Mutations in a minibinder directed at ribosomal protein bL17

A surface that mixes positive charges with nonpolar side chains poses a double problem: a binder must cover the nonpolar parts without stranding charged groups away from water or a partner. Such a surface was addressed here on large ribosomal subunit protein bL17 from the Parcubacteria group, using a 93-residue minibinder. All structures and binding effects were computed estimates, which experiments would need to confirm.

Target sequence: MRHRKEGKKFNRKTGARRSFLRNLVGDVVRHGKIETTEARAKALRPLVEHLVTIAKRGDLASRRILLRRLHNKNVVERLLDEVGPRYADRKGGYMRVLKLGKTRKRDGVRLARLEFV

Starting binder sequence: DDDDDDDDADFDPGEGLTAEEVVETADMMIDQAEDAPDERTWRRNLRFFRRVGEGASDDDLRDLVEDLRRRRGNPRYREMREVLEEILEERAQ

Computed backbone of the complex, before any changes:
């Protein structure tokens, strides 16, 4: 057995690789919060905050950018119709990370909640 | 406000992110680099980006560097590339 078959399928920065965290962003937008590892929550915080900044513009260009980054019309519409207007008067800091003071049992990883402010 | 939230030193991508998630986080930060509204936010984002990059394998770092090399029009991409190249250089010593 060889460790790598056809080489060059390693433009793996394609959508399949990106969808993992993108799905978590969708969950946060839908539910207002997620519980996940502290590392994931901290990584997602700036990513979601940037999407909110885009959504606050509310124009067609913003919609196209959000669709390209999220690949999910329902999430994009919630960002544009609900989240953007909610934070219209705020200049950032739309998300917070709350350390939950507990760890995941199987590997001891710290847990946190990422939520809208 | 809470702008003084630290992009603090307790972030450890290797503790809670898989190798694929490390790369995915870096890719998303690269895609959003131009969106930081001022230099203070950019420097905080860049420090965080370095922490993410420290969780990546050498091969993944080289792929990210090549992607950054192709991106034009904003000096932030060069700054990100230099951070990743520094990590590779440090590991080579």
């Amino acid at each position: 057995m060889r460790h790598r078959k056809e080489g060059k399928k390693f433009n793996r920065k394609t959508g399949a690789r990106r969808s993992f965290l993108r799905n978590l962003v969708g969950d946060v937008v839908r539910h207002g919060k997620i519980e996940t590892t502290e590392a994931r929550a901290k990584a997602l915080r700036p990513l979601v905050e940037h999407l909110v900044t885009i959504a606050k513009r509310g124009d067609l260009a913003s919609r196209r950018i959000l669709l390209r980054r999220l690949h999910n019309k329902n999430v994009v519409e919630r960002l544009l119709d609900e989240v953007g207007p909610r934070y219209a008067d705020r200049k950032g800091g739309y998300m917070r990370v709350l350390k939950l003071g507990k760890t995941r049992k199987r590997d001891g990883v710290r847990l946190a909640r990422l939520e809208f402010v | 406000d809470d702008d003084d939230d630290d992009d603090d030193a307790d972030f450890d991508p290797g503790e809670g992110l898989t190798a694929e998630e490390v790369v995915e986080t870096a890719d998303m930060m690269i895609d959003q680099a131009e969106d930081a509204p001022d230099e203070r936010t950019w420097r905080r984002n860049l420090r965080f980006f370095r922490r993410v990059g420290e969780g990546a394998s050498d091969d993944d770092l080289r792929d990210l560097v090549e992607d950054l090399r192709r991106r034009r029009g904003n000096p932030r991409y060069r700054e990100m590339r230099e951070v990743l190249e520094e990590i590779l250089e440090e590991r080579a010593q």

The site combined helical target residues, including Phe20, Leu21, Arg40, Ala43, Leu47 and His50, with a basic loop bearing Arg12 and Lys13. The binder faced it mainly with its second helix and the preceding loop. Each variant was made by mutating the running best, initially the starting binder.

The first variant carried p.Gln32Met, in the second helix, where glutamine rested against target His50. Introducing it was predicted to keep affinity about the same, and it was not adopted. Methionine also reached target Leu47 and Leu51, but the binder shifted position, and the added nonpolar contact brought no evident benefit.

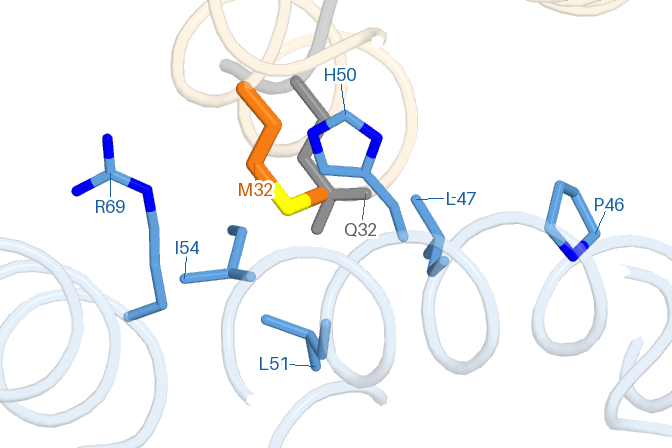
The p.Gln32Met site with target Pro46, Leu47, His50, Leu51, Ile54 and Arg69; close-ups show old side chains in gray, new ones in orange and target residues in blue. Each close-up shows one of several predicted models, with close polar atoms joined by dashes; the text goes by what most predictions agree on, which may be fewer bonds.

The next variant combined p.Glu15Gln and p.Glu21Lys. Loop residue Glu15 had no lasting target contact, whereas Glu21 lay against target Phe20 and formed a salt bridge with Arg40. If tested, this pair should come out far behind the running best. No reliable binding mode emerged. Lysine facing arginine plausibly turned attraction into repulsion, although the mutations were not separated.

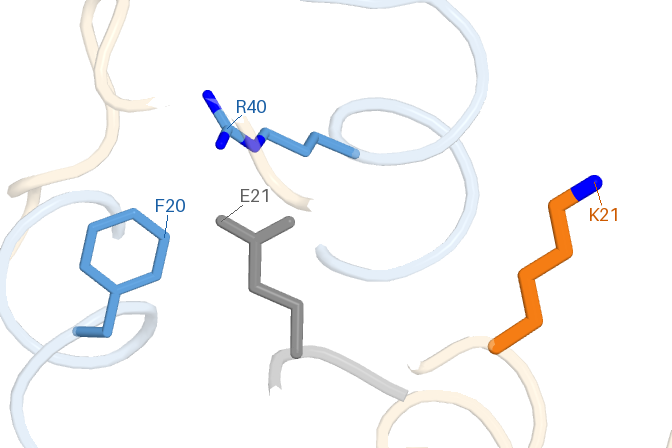
The p.Glu21Lys site with target Phe20 and Arg40, the variant overlaid on the earlier pose.

Mutations p.Glu20Gln and p.Asp67Asn each neutralized an acid. Glu20 grazed target Arg12 and Arg17, while Asp67, in the fourth helix, had no steady partner. Together they weakened predicted binding, and the binder's placement became uncertain. Losing negative charge may have reduced attraction to this basic surface.

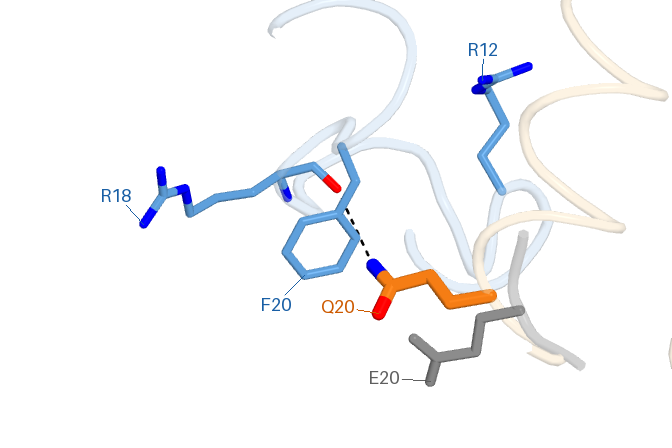
The p.Glu20Gln site with target Arg12, Arg18 and Phe20.

Mutation p.Glu15Leu replaced the unengaged loop glutamate alone. Introducing it lowered predicted affinity. Leucine only brushed target Ala39. Binder Gln32 gained a backbone hydrogen bond with target His50 and binder Pro37 met target Thr53, but binder Asp31 lost its salt bridge to target Arg18. The gains apparently did not repay the lost electrostatic attraction.

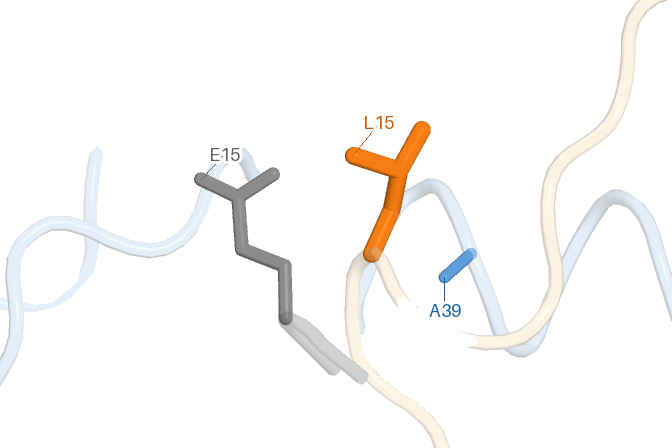
The p.Glu15Leu site with target Ala39.

Another variant paired p.Glu24Lys with p.Arg70Gly. Glu24 nestled against target Arg17, Arg18, Phe20 and Leu21 and hydrogen-bonded to the backbone of Ser19 through Leu21; binder Arg70 had no regular contact. This variant should fall far behind the running best if tested. It could not be placed reliably. Lysine cannot accept hydrogen bonds from backbone amides as a carboxylate does, though glycine may also have loosened the fourth helix.

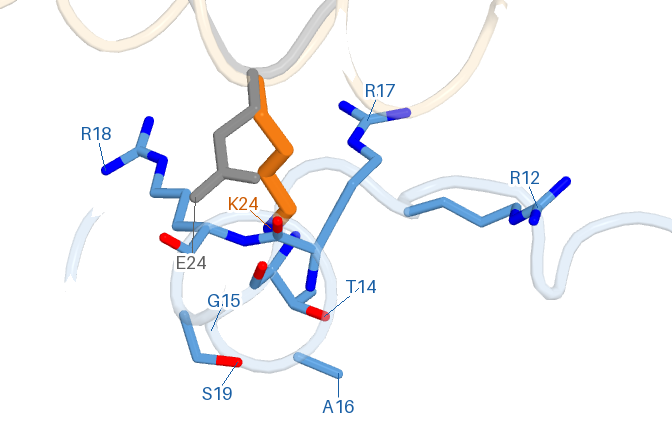
The p.Glu24Lys site with target Arg12 and Thr14 through Ser19, the variant overlaid on the earlier pose.

Mutations p.Leu17Phe and p.Asp63Pro came next. Loop residue Leu17 sat against target Ala39 and Arg40, and Asp63 made no steady contact. The pair greatly weakened predicted binding and left no dependable arrangement of the complex. A rigid ring may have fitted poorly at position 17, or proline may have disrupted the fourth helix.

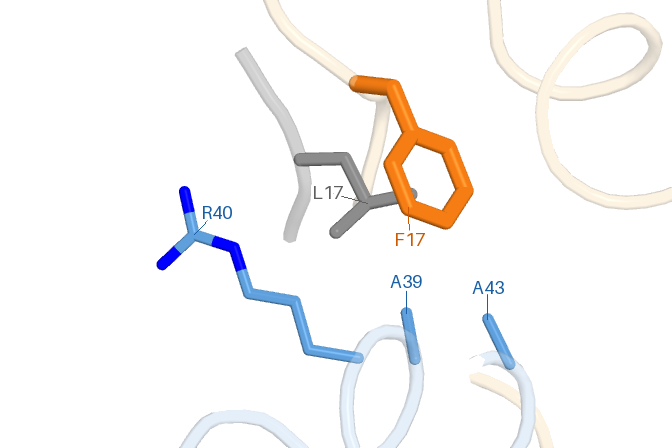
The p.Leu17Phe site with target Ala39, Arg40 and Ala43.

In the first helix, p.Asp8Ile and p.Asp10Trp replaced aspartates that lacked persistent target contacts. Introducing them lowered predicted affinity, and the binding mode became uncertain. The contacts offered no explanation, although negative charge had again been removed.

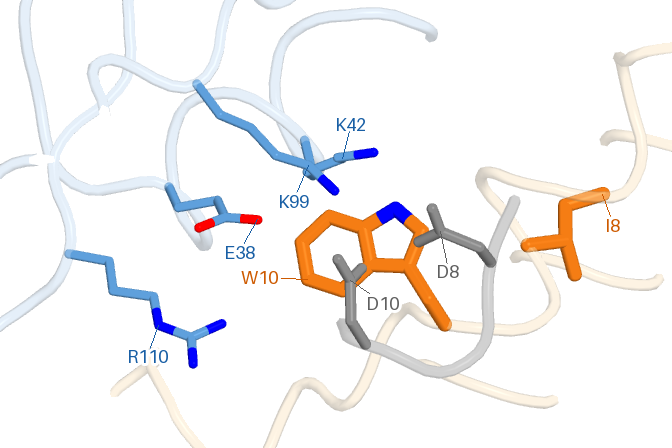
The p.Asp8Ile and p.Asp10Trp sites with target Glu38, Lys42, Lys99 and Arg110.

The following variant joined p.Leu17Met with p.Thr25Val. Leu17 contacted target Ala39 and Arg40, while Thr25, in the second helix, skimmed target Leu21 and Ala43. If tested, it should come out ahead, and it became the running best. Methionine kept the old contacts and reached target Ala43, against which valine also settled, although binder Asp31 lost its bridge to target Arg18. A flexible chain and a methyl in place of a hydroxyl probably covered this nonpolar spot better; neither could be credited alone.

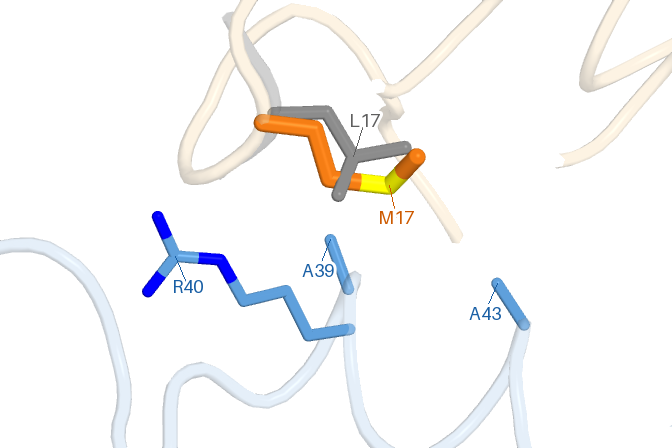
The p.Leu17Met site with target Ala39, Arg40 and Ala43.

On this background, p.Gln32Met was revisited, with glutamine now touching target Leu47 and His50. It left predicted binding essentially unchanged and was not kept. Methionine added target Leu51, binder Val25 reached target Leu47, and binder Asp63 paired with target Arg12. Why these additions brought no advantage was unclear.

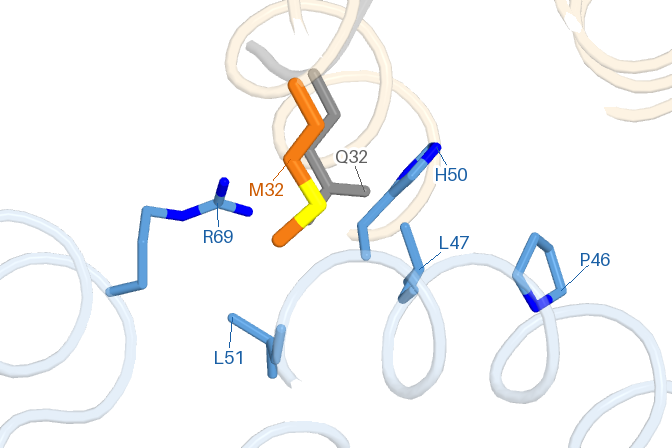
The p.Gln32Met site with target Pro46, Leu47, His50, Leu51 and Arg69.

Next, p.Asp10Glu accompanied p.Leu64Phe. In the running best, Asp10 formed salt bridges with target Lys42 and Lys99, close to the like-charged Glu38; Leu64 had no steady target contact. Introducing the pair lowered predicted affinity. Neither new residue engaged the target, the binder shifted, and its Glu21 lost touch with target Leu21. The longer acid may have been misplaced for the lysines, or phenylalanine may have altered the binder's own packing.

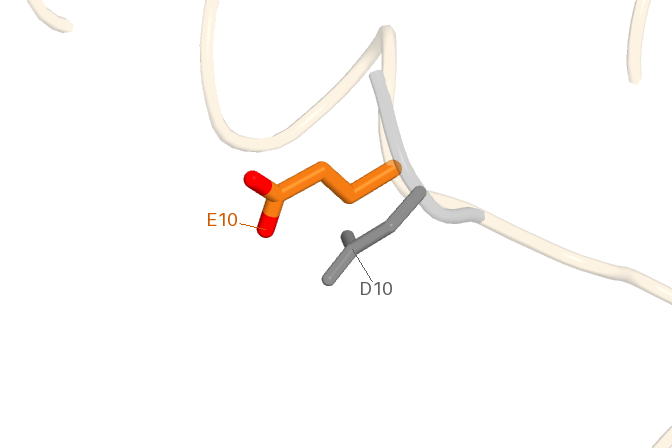
The p.Asp10Glu site, with the old binder overlaid on the new pose and no target residue near enough to draw.

Mutation p.Gln32Phe put a ring where glutamine met target Leu47 and His50. If tested, it should come out roughly level with the running best, which was retained. Phenylalanine additionally touched target Leu51 and Arg69, and binder Asp7 paired with target Arg45. As with methionine, the position seemed to tolerate nonpolar bulk without rewarding it.

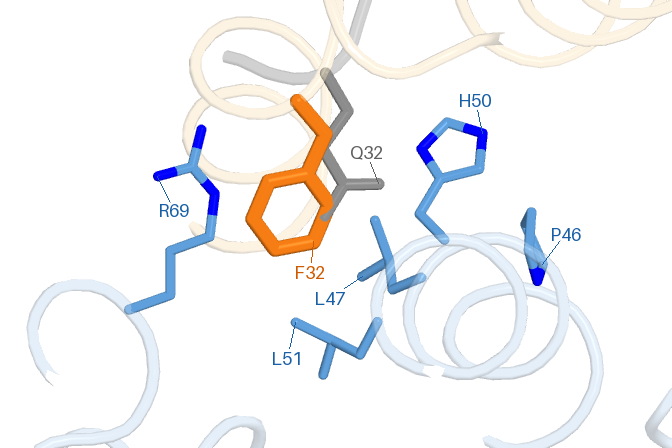
The p.Gln32Phe site with target Pro46, Leu47, His50, Leu51 and Arg69.

Mutation p.Glu24Leu replaced the glutamate then lying against target Arg18, Ser19 and Leu21. It greatly weakened predicted binding, and no trustworthy complex was obtained. Standing alone, it implicated position 24 directly: leucine, like lysine earlier, presumably could not replace a carboxylate beside backbone amides and basic residues.

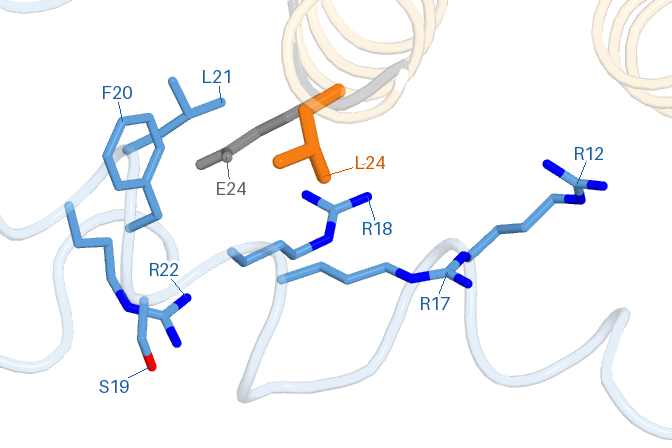
The p.Glu24Leu site with target Arg12 and Arg17 through Arg22.

A further variant combined p.Gln32Arg with p.Phe48Tyr. Gln32 contacted target Leu47 and His50, and Phe48, in the third helix, contacted target Ala43. Introducing both sharply lowered predicted affinity and left the binder without a reliable placement. Arginine may have been repelled by target Arg69, or the tyrosine hydroxyl may have been buried without a partner.

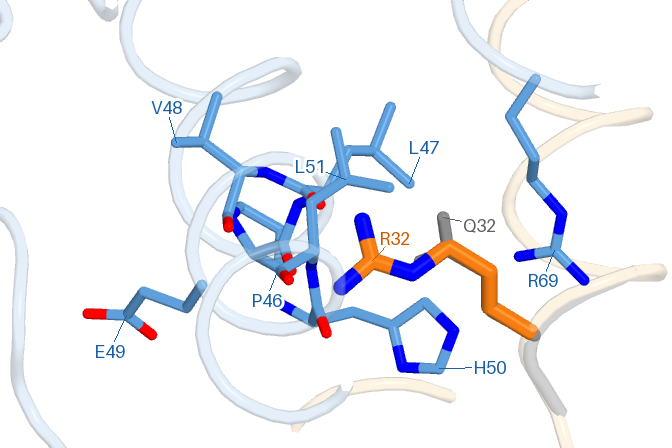
The p.Gln32Arg site with target Pro46 through Leu51 and Arg69, the variant overlaid on the earlier pose.

Mutation p.Ala36Thr altered a residue just beyond the second helix that had no steady target contact. If tested, it should come out far ahead, and it became the running best. Threonine only grazed target His50, which binder Asp35 ceased to touch. Binder Gln32 gained a hydrogen bond to the backbone of target Leu47, and binder Asp7 paired with target Arg45. Threonine's own contact hardly explained so large an effect; it may have repositioned the end of the helix.

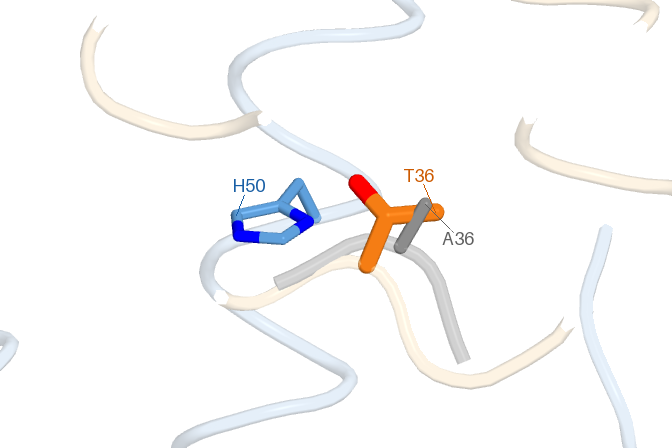
The p.Ala36Thr site with target His50, the old binder overlaid on the new pose.

Mutations p.Glu21Trp and p.Trp42Phe were then combined. Glu21 touched target Leu21 and formed a salt bridge with Arg40, while Trp42, in the third helix, had no lasting target contact. The pair strengthened predicted binding and became the running best. Trp21 spread across target Phe20, Leu21, Leu24, Arg40 and Leu44, while Phe42 remained unengaged. Binder Gly16 gained a backbone hydrogen bond with target Arg40, binder Glu24 met target Phe20, and binder Val25 met target Leu21, although binder Phe11 left target Ala43. Unlike lysine, tryptophan probably buried enough nonpolar surface to outweigh the lost salt bridge, but its effect was not isolated.

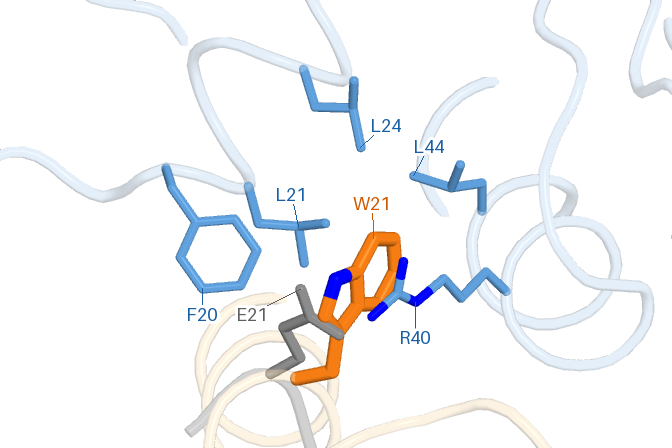
The p.Glu21Trp site with target Phe20, Leu21, Leu24, Arg40 and Leu44.

Mutation p.Glu20Tyr was paired with p.Asp31Glu. Glu20 lay against target Phe20, while Asp31 formed a salt bridge with target Lys13 and a backbone hydrogen bond with Arg69. Introducing both greatly lowered predicted affinity. Tyrosine contacted target Phe20 and Arg17, hydrogen-bonding to the latter's backbone, and Glu31 held on to target Arg69 but not Lys13. Binder Glu24 lost its hydrogen bond to target Ser19 and its contact with both Ser19 and Phe20. Disturbing Glu24 and losing the salt bridge were plausible causes.

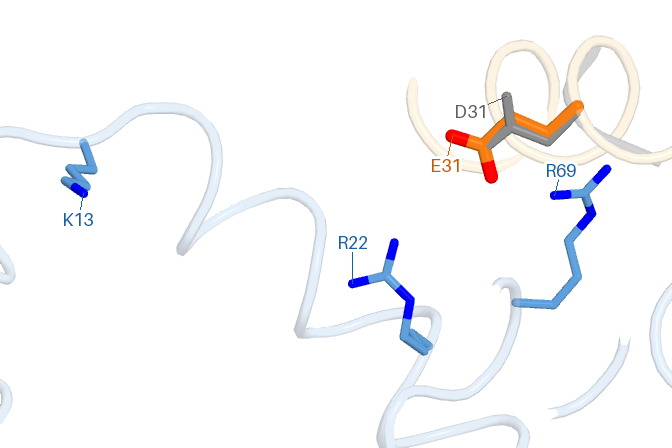
The p.Asp31Glu site with target Lys13, Arg22 and Arg69.

The best design overall carried p.Leu17Met, p.Glu21Trp, p.Thr25Val, p.Ala36Thr and p.Trp42Phe. It was predicted to bind far better than the starting binder, with a confidently modelled interface.

Final binder sequence: DDDDDDDDADFDPGEGMTAEWVVEVADMMIDQAEDTPDERTFRRNLRFFRRVGEGASDDDLRDLVEDLRRRRGNPRYREMREVLEEILEERAQ

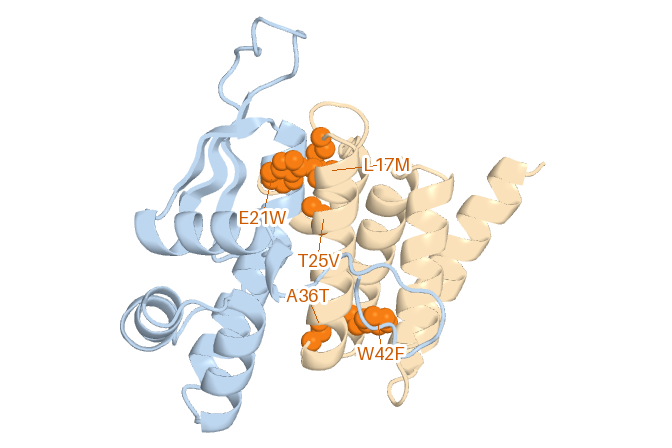
The final complex, with the target in pale blue, the binder in pale orange and side chains that differ from the start as orange spheres.

Overall, the predictions favored a nonpolar center bordered by acids. At the center, they favored flexible Met17 against target Ala39 and Arg40, aromatic Trp21 over the patch around target Phe20 and Leu44, and compact Val25 against target Leu21 and Ala43, supported by binder Phe11, Met28 and Phe48. Glutamate was preferred at binder position 24, beside target Ser19, and threonine at position 36, while position 32 accepted glutamine, methionine or phenylalanine about equally. Around the edge, binder Asp7, Asp31 and Asp63 paired with target Arg45, Lys13 and Arg12, respectively, and binder Glu34 and Asp35 with target Arg68 and Arg69.

The predictions argued against replacing binder Glu24 or putting leucine at position 15. More tentatively, because the mutations came in pairs, they disfavored positive charge at binder positions 21 and 32, a ring at 17, a hydroxyl at 48, proline in the fourth helix, lengthening Asp10 or Asp31, and removing peripheral acids such as Glu20.